A binder at this site on the CUB domain of human enteropeptidase faces two kinds of chemistry at once: strands that expose hydrophobic side chains among charged ones, and a neighbouring loop rich in acids. Covering the oily surface sheds water favorably, but covering a charge is costly unless it finds a partner.

The target sequence is: CGGPFELWEPNTTFSSTNFPNSYPNLAFCVWILNAQKGKNIQLHFQEFDLENINDVVEIRDGEEADSLLLAVYTGPGPVKDVFSTTNRMTVLLITNDVLARGGFKANFTTG

The starting antibody Fv is: VH: QVQLVQSGAEVKKPGASVKVSCKAFGYTFTYSFMHWVRQAPGQGLEWVGWILPFDGNTRYAQKFQGRVTMTRDTSISTAYMELSRLRSDDTAVYYCARALSYTGSNLGSWGQGTMVTVSS VL: DIQMTQSPSSVSASVGDRVTIACQASQYFNNYFNWYQQRPGKAPQLLIYKVSKLQSGVPSRFSGSGSGTDFTLTINSLQPEDFATYYCQQDDDGPLTFGGGTKLEIK

Computed backbone of the complex, before any changes:
């Protein structure tokens, strides 16, 4: 996927690899969303369409691999917004070796 | 909690191969890069390479390209490093180390080390 | 290929002293610069990551700073347990490179 991708600007839109075309198989793609110290992050999915069960988006509260898991989304959207309790949030796209769909398009705000 | 347990010391002759294991506990094995770092007696730290257990993708230091193979078995949360065509200057303690962040560079959990001695 | 030059190679100091260890990279790079402590007979331990951030459990007497190619580890009010070898390390867009080490001996 080329990442991890660090995003700093609120309201920045980001998407799965190749969006709106199918995301890659066997992917481990990472986006790290950053806010100012003392602010939290609200993640919103504008579009979401993953292969059910086997391809997931995980959202974690922080930038470390052990960060608290906030949500796991799969299948066709829409999906609910996710809120961090820290000023870092990680979005992971994890896909298996078959069957890809259109992926996702998302943005975040800080507060 | 996080613990990396390596296989025991090895004594080898020049030209042989060695395979060192590193069993991981206390974290999601597939999500973190696993690095191998060696240290010759009285010397500094030398990076050998990494593996991402999720897909088995690897990267090796140029010095070891062609002689090292890193693999993993996700069913038992174990990483392996195999070094072939051993020379006396391969004598070192070999560490596995886990990156804490998704950037893959901050090695926050280390195994106890495996001494590999290459002697004629 | 980034090369890391670490200085001094060894230093002797007394408990309570302030010690500064320098590390110079051969090329400019990003903020993925780390410091490790290795006590005799033990595996290395991460002290500082992203130039200046203390790893969990590391005493506040340790600090890191630097920019560009020049980085510094500082130990304020040296303690007996700080006897160890210190390594800098950076991520050269995939490969990791360590400095040669600085052995800190307590008088």
């Amino acid at each position: 996927c080329g990442g991890p991708f660090e995003l700093w600007e609120p309201n920045t839109t980001f998407s799965s690899t190749n969006f709106p075309n199918s995301y890659p198989n066997l992917a481990f793609c990472v986006w790290i969303l950053n806010a100012q110290k003392g602010k939290n992050i609200q993640l919103h999915f504008q579009e979401f369409d993953l292969e059910n069960i086997n391809d997931v988006v995980e959202i974690r509260d922080g930038e470390e691999a052990d960060s608290l898991l906030l949500a796991v989304y799969t299948g066709p959207g829409p999906v609910k917004d996710v809120f961090s309790t820290t000023n870092r949030m990680t979005v992971l796209l994890i896909t298996n070796d078959v069957l890809a769909r259109g992926g996702f398009k998302a943005n975040f705000t800080t507060g | 909690q996080v613990q990396l347990v390596q296989s025991g010391a090895e004594v080898k002759k020049p030209g042989a191969s060695v395979k060192v294991s590193c069993k991981a506990f206390g974290y999601t094995f597939t999500y973190s890069f696993m690095h191998w770092v060696r240290q010759a007696p009285g010397q500094g730290l030398e990076w050998v390479g990494w593996i991402l257990p999720f897909d088995g993708n690897t990267r090796y230091a140029q010095k070891f390209q062609g002689r090292v193979t890193m693999t993993r078995d996700t069913s038992i949360s174990t990483a392996y490093m195999e070094l072939s065509r051993l020379r006396s200057d391969d004598t070192a303690v070999y560490y596995c180390a886990r990156a804490l962040s998704y950037t893959g560079s901050n090695l926050g959990s280390w195994g106890q080390g495996t001494m590999v001695t290459v002697s004629s | 290929d980034i090369q890391m030059t670490q200085s001094p190679s060894s230093v002797s100091a007394s408990v309570g002293d302030r010690v500064t260890i320098a590390c110079q990279a051969s090329q400019y790079f990003n903020n993925y610069f780390n410091w490790y402590q290795q006590r005799p007979g033990k595996a290395p331990q991460l002290l500082i990551y992203k130039v200046s951030k203390l790893q969990s459990g590391v005493p506040s007497r340790f600090s890191g700073s630097g920019s560009g190619t020049d980085f510094t580890l500082t130990i304020n009010s040296l303690q007996p347990e700080d006897f160890a070898t210190y390594y800098c390390q950076q991520d050269d867009d995939g490969p990791l490179t360590f400095g040669g080490g600085t052995k800190l001996e307590i008088k």

All structures and binding outcomes here are computed predictions, not assay measurements. Numbering runs sequentially along each chain; binder residues are marked VH or VL.

In the starting model, VH Y31, VH F54 and VH Y102 gather around target F28. VH R98, VL K50 and VL Y32 meet target acids, and VH L100 forms a backbone hydrogen bond with target A65. This design is the first running best, and each variant is made from, and compared with, the running best of the moment.

## Variant 1

Q: Which direction does predicted binding move with VH Y102H?

A: Downward. In CDR-H3, the tyrosine lies against target F28, V30, E63, E64, A65, T90 and L92. The smaller, more polar histidine keeps only F28, V30 and A65. A new hydrogen bond from the VH S101 backbone to target E64 apparently cannot repay the lost packing.

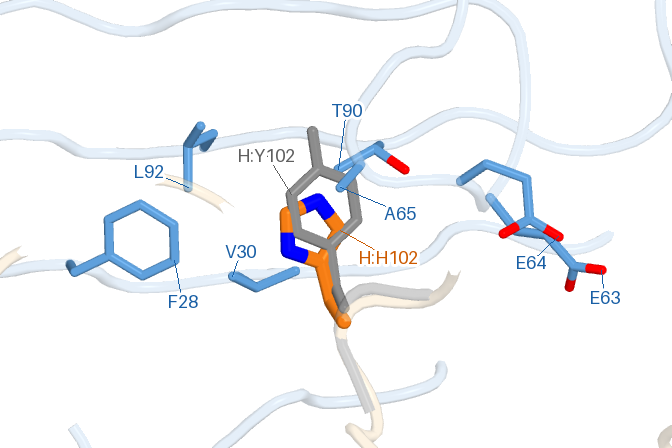
VH Y102H, with the old side chain gray, the new one orange, and target residues including F28, V30 and A65 blue. The close-ups each come from a single predicted structure, whose polar contacts are dashed; the description keeps to bonds found in a majority of the models.

## Variant 2

Q: Could VH Y31F weaken the interaction with the target?

A: Yes, it is predicted to weaken it greatly. This CDR-H1 tyrosine touches target F28, E58 and I94 and hydrogen-bonds to E58. With phenylalanine, the binder cannot be placed reliably. Only the hydroxyl is removed, which suggests that its bond to the acid matters.

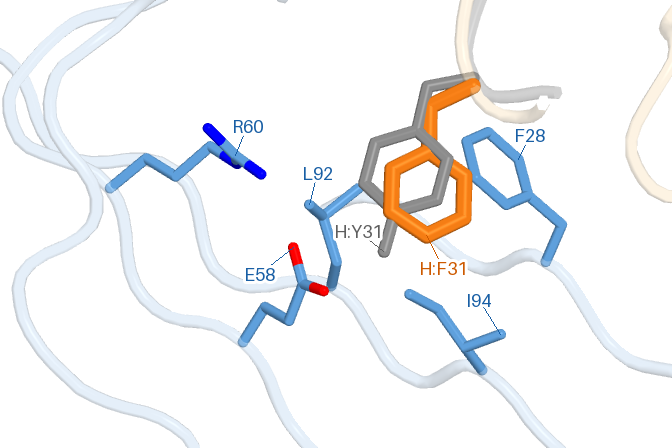
VH Y31F beside target F28, E58 and I94.

## Variant 3

Q: Will the target be bound less tightly after VH Y31R + VH Y102F?

A: No, about equally tightly in the model. Arginine keeps target F28 and I94 and forms a salt bridge with E58, but sits near the like charge of R60. Phenylalanine retains most of the old packing and adds a backbone hydrogen bond with target E63, while VH T103 reaches target P4 and I32. The changes may be neutral or may cancel; the pair is not kept.

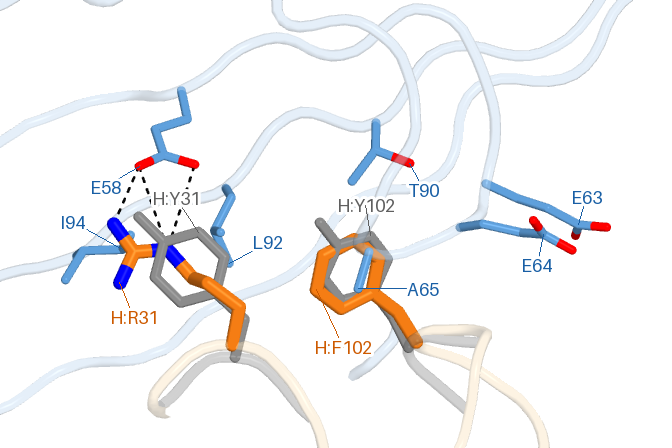
VH Y31R + VH Y102F among target E58, E63, L92 and I94.

## Variant 4

Q: Which direction does predicted binding move with VH R98Y?

A: Sharply downward. At the base of CDR-H3, the arginine forms a salt bridge with target D66. Neutral tyrosine cannot replace that charge, a plausible cause of the drop, although there is no trustworthy model of the new complex to inspect.

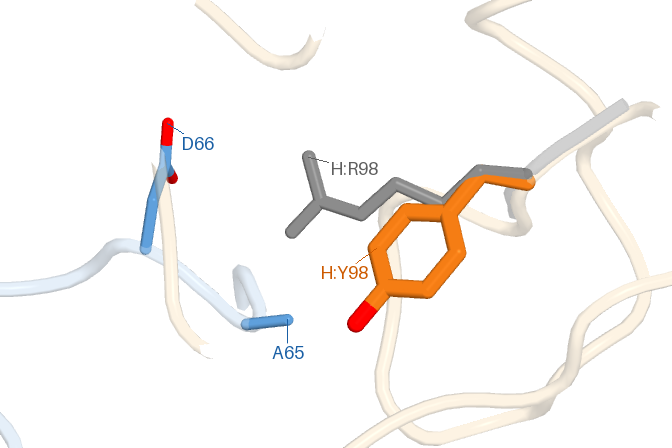
VH R98Y near target A65 and D66.

## Variant 5

Q: Could VH Y31R + VL Y32N weaken the interaction with the target?

A: Unlikely; it is expected to stay similar. Arginine pairs with target E58 and touches I94, but leaves F28. In CDR-L1, the shorter asparagine gives up the hydrogen bond to target E6. CDR-H3 also shifts, gaining contact with target P4 as VH Y102 loses target E63, E64 and T90. The start remains the running best.

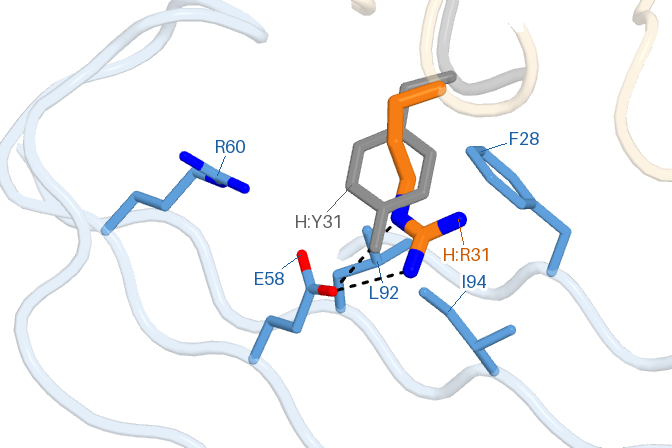
VH Y31R with target F28, E58, R60 and I94.

## Variant 6

Q: Will the target be bound less tightly after VH Y31H + VH Y102I?

A: Yes, far less tightly, by prediction. Both tyrosines that contact target F28 give way to smaller residues, and no dependable bound arrangement emerges. Histidine may fall short of target E58, and isoleucine may fit poorly, but their effects cannot be separated.

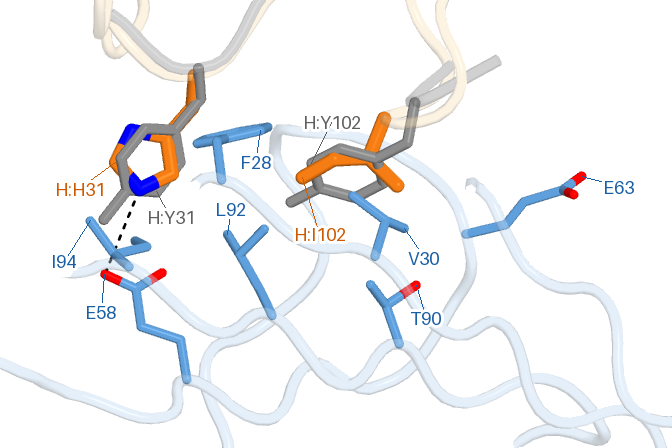
VH Y31H + VH Y102I against target F28, V30, E58 and L92.

## Variant 7

Q: Which direction does predicted binding move with VH Y102F alone?

A: Strongly upward. Phenylalanine keeps all the tyrosine's packing partners, adds target R60 and makes a backbone-to-backbone hydrogen bond with target E63. VH T103 also meets target P4, and VL K50 pairs with target E6. Without a hydroxyl to accommodate, the ring probably seats better. The result suggests that VH Y31R masks this gain in variant 3. This becomes the running best.

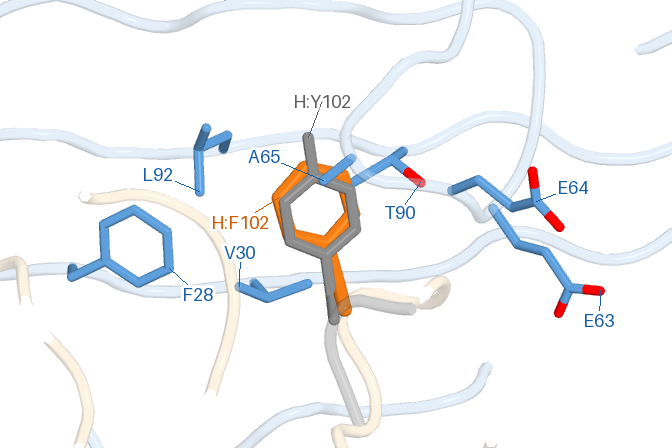
VH Y102F amid target F28, V30, E63, T90 and L92.

## Variant 8

Q: Could VH S32M weaken the interaction with the target?

A: Yes, the predicted loss is large. The CDR-H1 serine only grazes target A65, whereas methionine rests against it, and VH F54 gains target L26. These added contacts do not explain the loss.

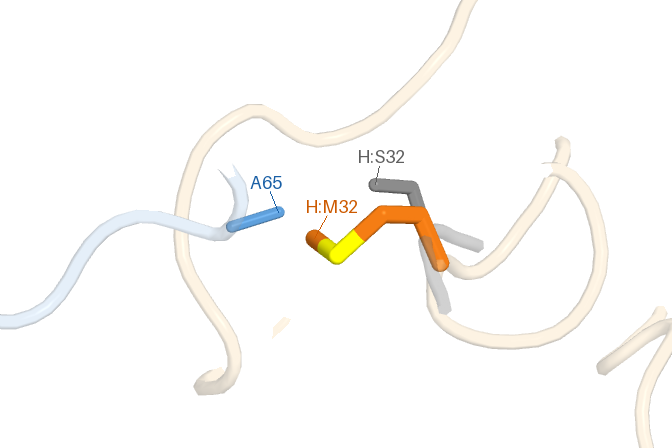
VH S32M next to target A65.

## Variant 9

Q: Will the target be bound less tightly after VH L52F + VH L100R?

A: No, slightly more tightly in the model. In CDR-H2, phenylalanine turns a glancing contact with target F28 into proper packing, and VH F54 reaches target L26. In CDR-H3, arginine preserves the backbone bond with target A65 and adds a salt bridge to E64. Either ring packing or charge pairing could help, and both changes enter the running best.

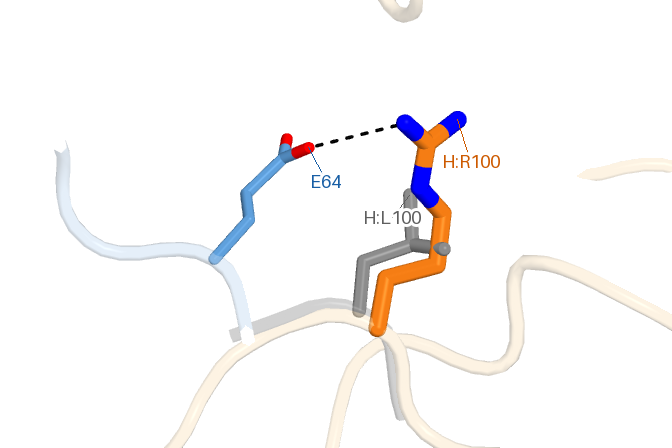
VH L100R beside target E64.

## Variant 10

Q: Which direction does predicted binding move with VH Y27K?

A: Steeply downward. The tyrosine merely brushes target D66, and lysine finds no lasting partner. VH T28 and VH R100 gain contacts on the acidic loop, but VH Y31 loses its packing and hydrogen bond with target E58, and VH F54 leaves target L26. The replaced ring may serve to hold CDR-H1 in shape.

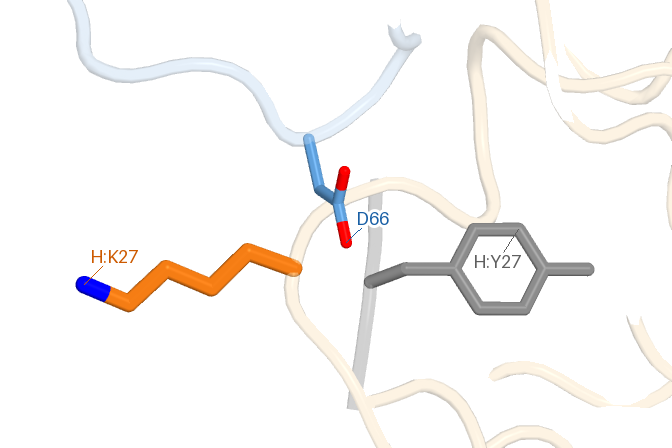
VH Y27K near target D66.

## Variant 11

Q: Could VH F52L + VH F102Y weaken the interaction with the target?

A: Yes, it is expected to weaken it greatly. Leucine still touches target F28. Tyrosine loses target R60 and the backbone bond with E63, bonding instead to the backbone of A65. The salt bridge between VH R98 and target D66 also disappears. Variant 7 makes the restored hydroxyl the likelier cause, though this pair does not isolate it.

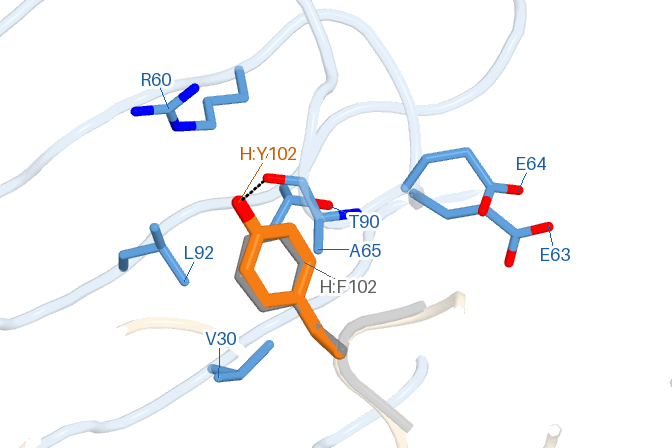
VH F102Y among target R60, E63, A65 and L92.

## Variant 12

Q: Will the target be bound less tightly after VH N106Y?

A: No, more tightly, by prediction. The CDR-H3 asparagine has no stable contact, while tyrosine hydrogen-bonds to target E63 and E64 and lies against E64. Its longer reach seems to outweigh the loss of the salt bridge from VL K50 to target E6. The change joins the running best.

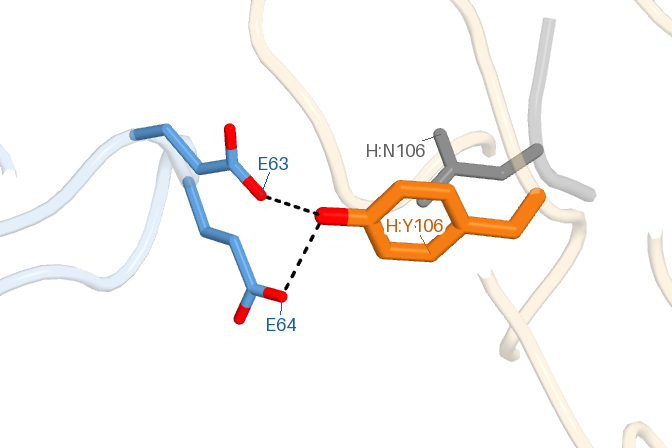
VH N106Y with target E63 and E64.

## Variant 13

Q: Which direction does predicted binding move with VH F33Y + VL Y32K?

A: Nowhere; it stays about flat. Neither ring at VH 33 engages the target steadily. Lysine replaces the hydrogen bond to target E6 with a salt bridge, while VH Y106 loses its bond to target E63. This looks like an even trade, and neither change is kept.

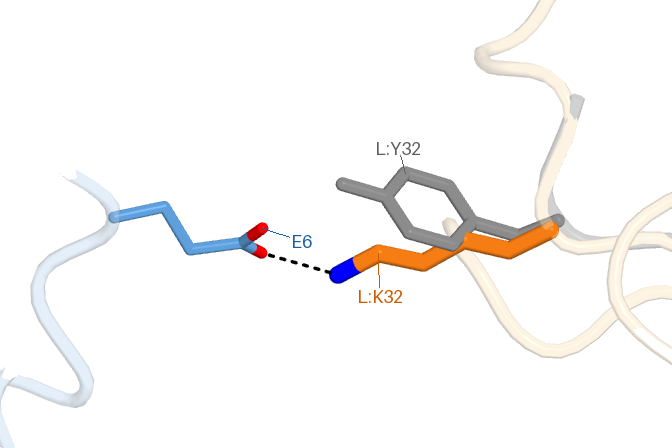
VL Y32K beside target E6.

## Variant 14

Q: Could VH F33Y alone weaken the interaction with the target?

A: Unlikely; the modelled strength stays similar. This CDR-H1 position has no persistent target contact before or after, so the hydroxyl appears to have little to do. The running best stands.

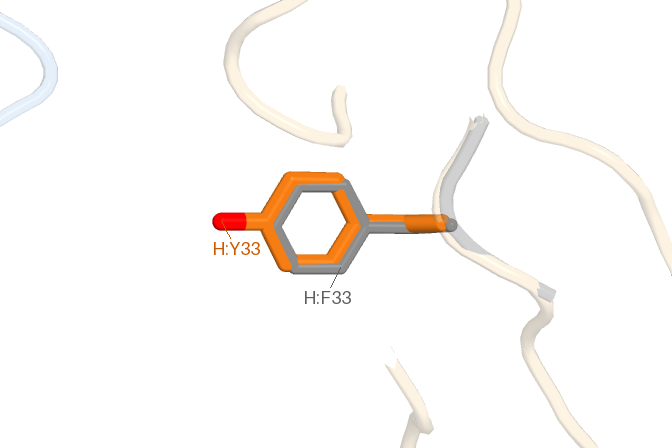
VH F33Y, with no target residue close enough to draw.

## Variant 15

Q: Will the target be bound less tightly after VH F102L?

A: No, about equally tightly, as computed. Leucine loses target V30 and R60 but retains the other packing and the backbone bond with E63, while VH T103 gains target I32. A well-fitting nonpolar side chain seems to matter more here than aromaticity. Phenylalanine stays in the running best.

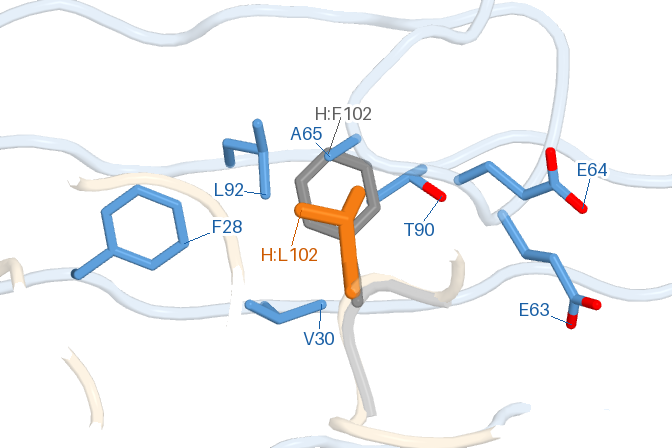
VH F102L amid target F28, V30, T90 and L92.

## Variant 16

Q: Which direction does predicted binding move with VL Q55H?

A: Nowhere to speak of. Neither glutamine nor histidine holds a target contact from this CDR-L2 position, which probably explains the indifference. The change is not carried forward.

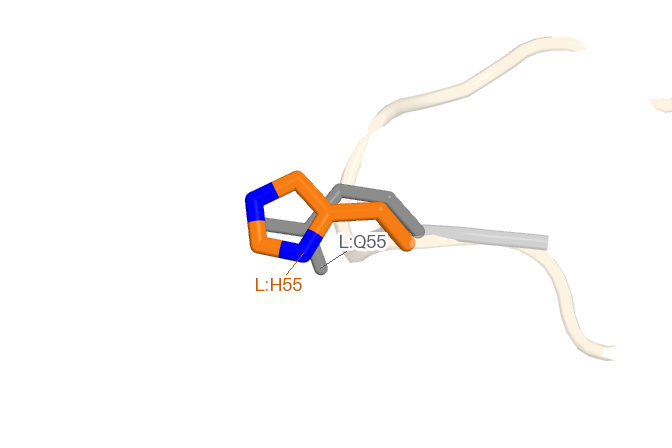
VL Q55H, with no target residue near enough to show.

## Variant 17

Q: Could VH Y31R alone weaken the interaction with the target?

A: Yes, it is predicted to weaken it severely. Arginine keeps target F28 and I94 and trades the hydrogen bond to E58 for a salt bridge, but lies close to positive R60. VH F102 loses its packing with target F28, and VH R100 its packing with target E64. Repulsion and disturbed packing may both contribute. Since variants 3 and 5 stay level with this arginine, its net effect appears to depend on the residues accompanying it.

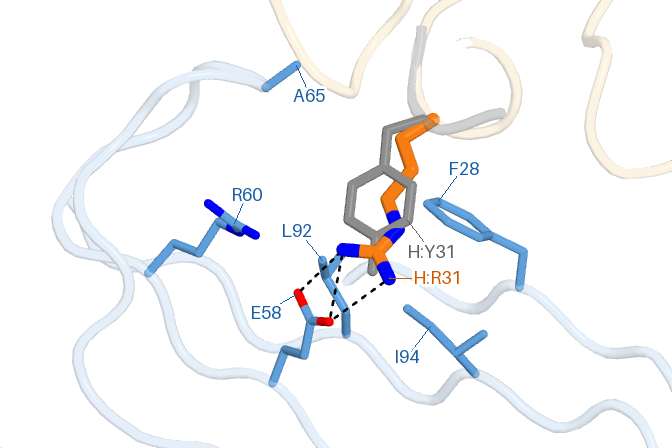
VH Y31R beside target F28, E58, R60 and I94.

## Variant 18

Q: Will the target be bound less tightly after VH T30Y?

A: Yes, less tightly in the model. The CDR-H1 threonine hardly reaches target F28. Tyrosine settles against it, but VH F102 loses target V30, so extra bulk at the edge may disturb the central fit.

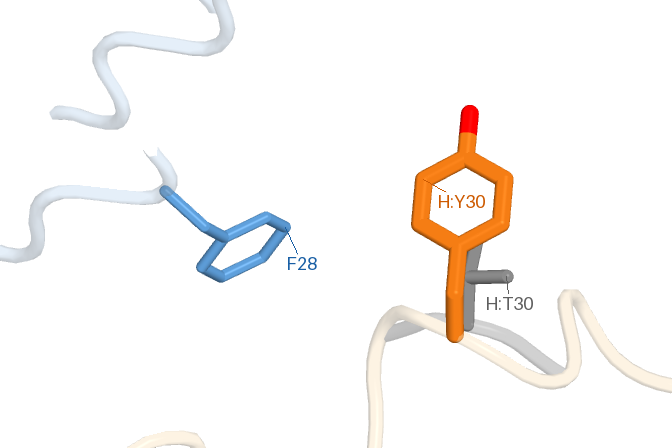
VH T30Y next to target F28.

## The overall best

The best design is variant 12, carrying VH L52F + VH L100R + VH Y102F + VH N106Y. It is predicted to bind far better than the start, and its interface is modelled with confidence.

Its sequence is: VH: QVQLVQSGAEVKKPGASVKVSCKAFGYTFTYSFMHWVRQAPGQGLEWVGWIFPFDGNTRYAQKFQGRVTMTRDTSISTAYMELSRLRSDDTAVYYCARARSFTGSYLGSWGQGTMVTVSS VL: DIQMTQSPSSVSASVGDRVTIACQASQYFNNYFNWYQQRPGKAPQLLIYKVSKLQSGVPSRFSGSGSGTDFTLTINSLQPEDFATYYCQQDDDGPLTFGGGTKLEIK

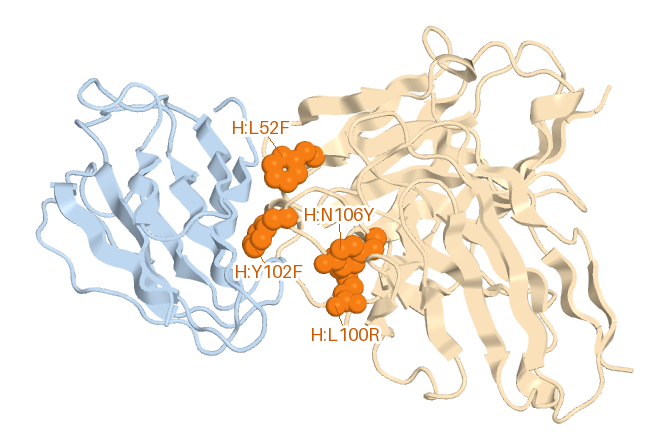
The final complex, with the target pale blue, the binder pale orange and side chains that differ from the start as orange spheres.

## What this target wants

The predictions favor nonpolar cover for the strand surface around target F28. VH 102 is central: phenylalanine or leucine suits it, while the more polar tyrosine and histidine fare worse. VH F52 and VH F54 extend the cover. VH 31 does best as tyrosine, whose ring meets target F28 and I94 while its hydroxyl bonds to E58.

Along the acidic loop, the models favor well-placed positive charges and hydrogen-bond donors: VH R98 for target D66, VH Y106 for target E63 and E64, and VL K50 for target E63. VH R100 pairs with target E64, though the slight gain is seen only together with VH L52F.

The predictions argue against removing the VH Y31 hydroxyl, bringing arginine near target R60, or swapping VH R98 for tyrosine. They also favor leaving VH Y27 in place and keeping VH 30 and VH 32 small, since extra contacts from CDR-H1 can come with weaker predicted binding.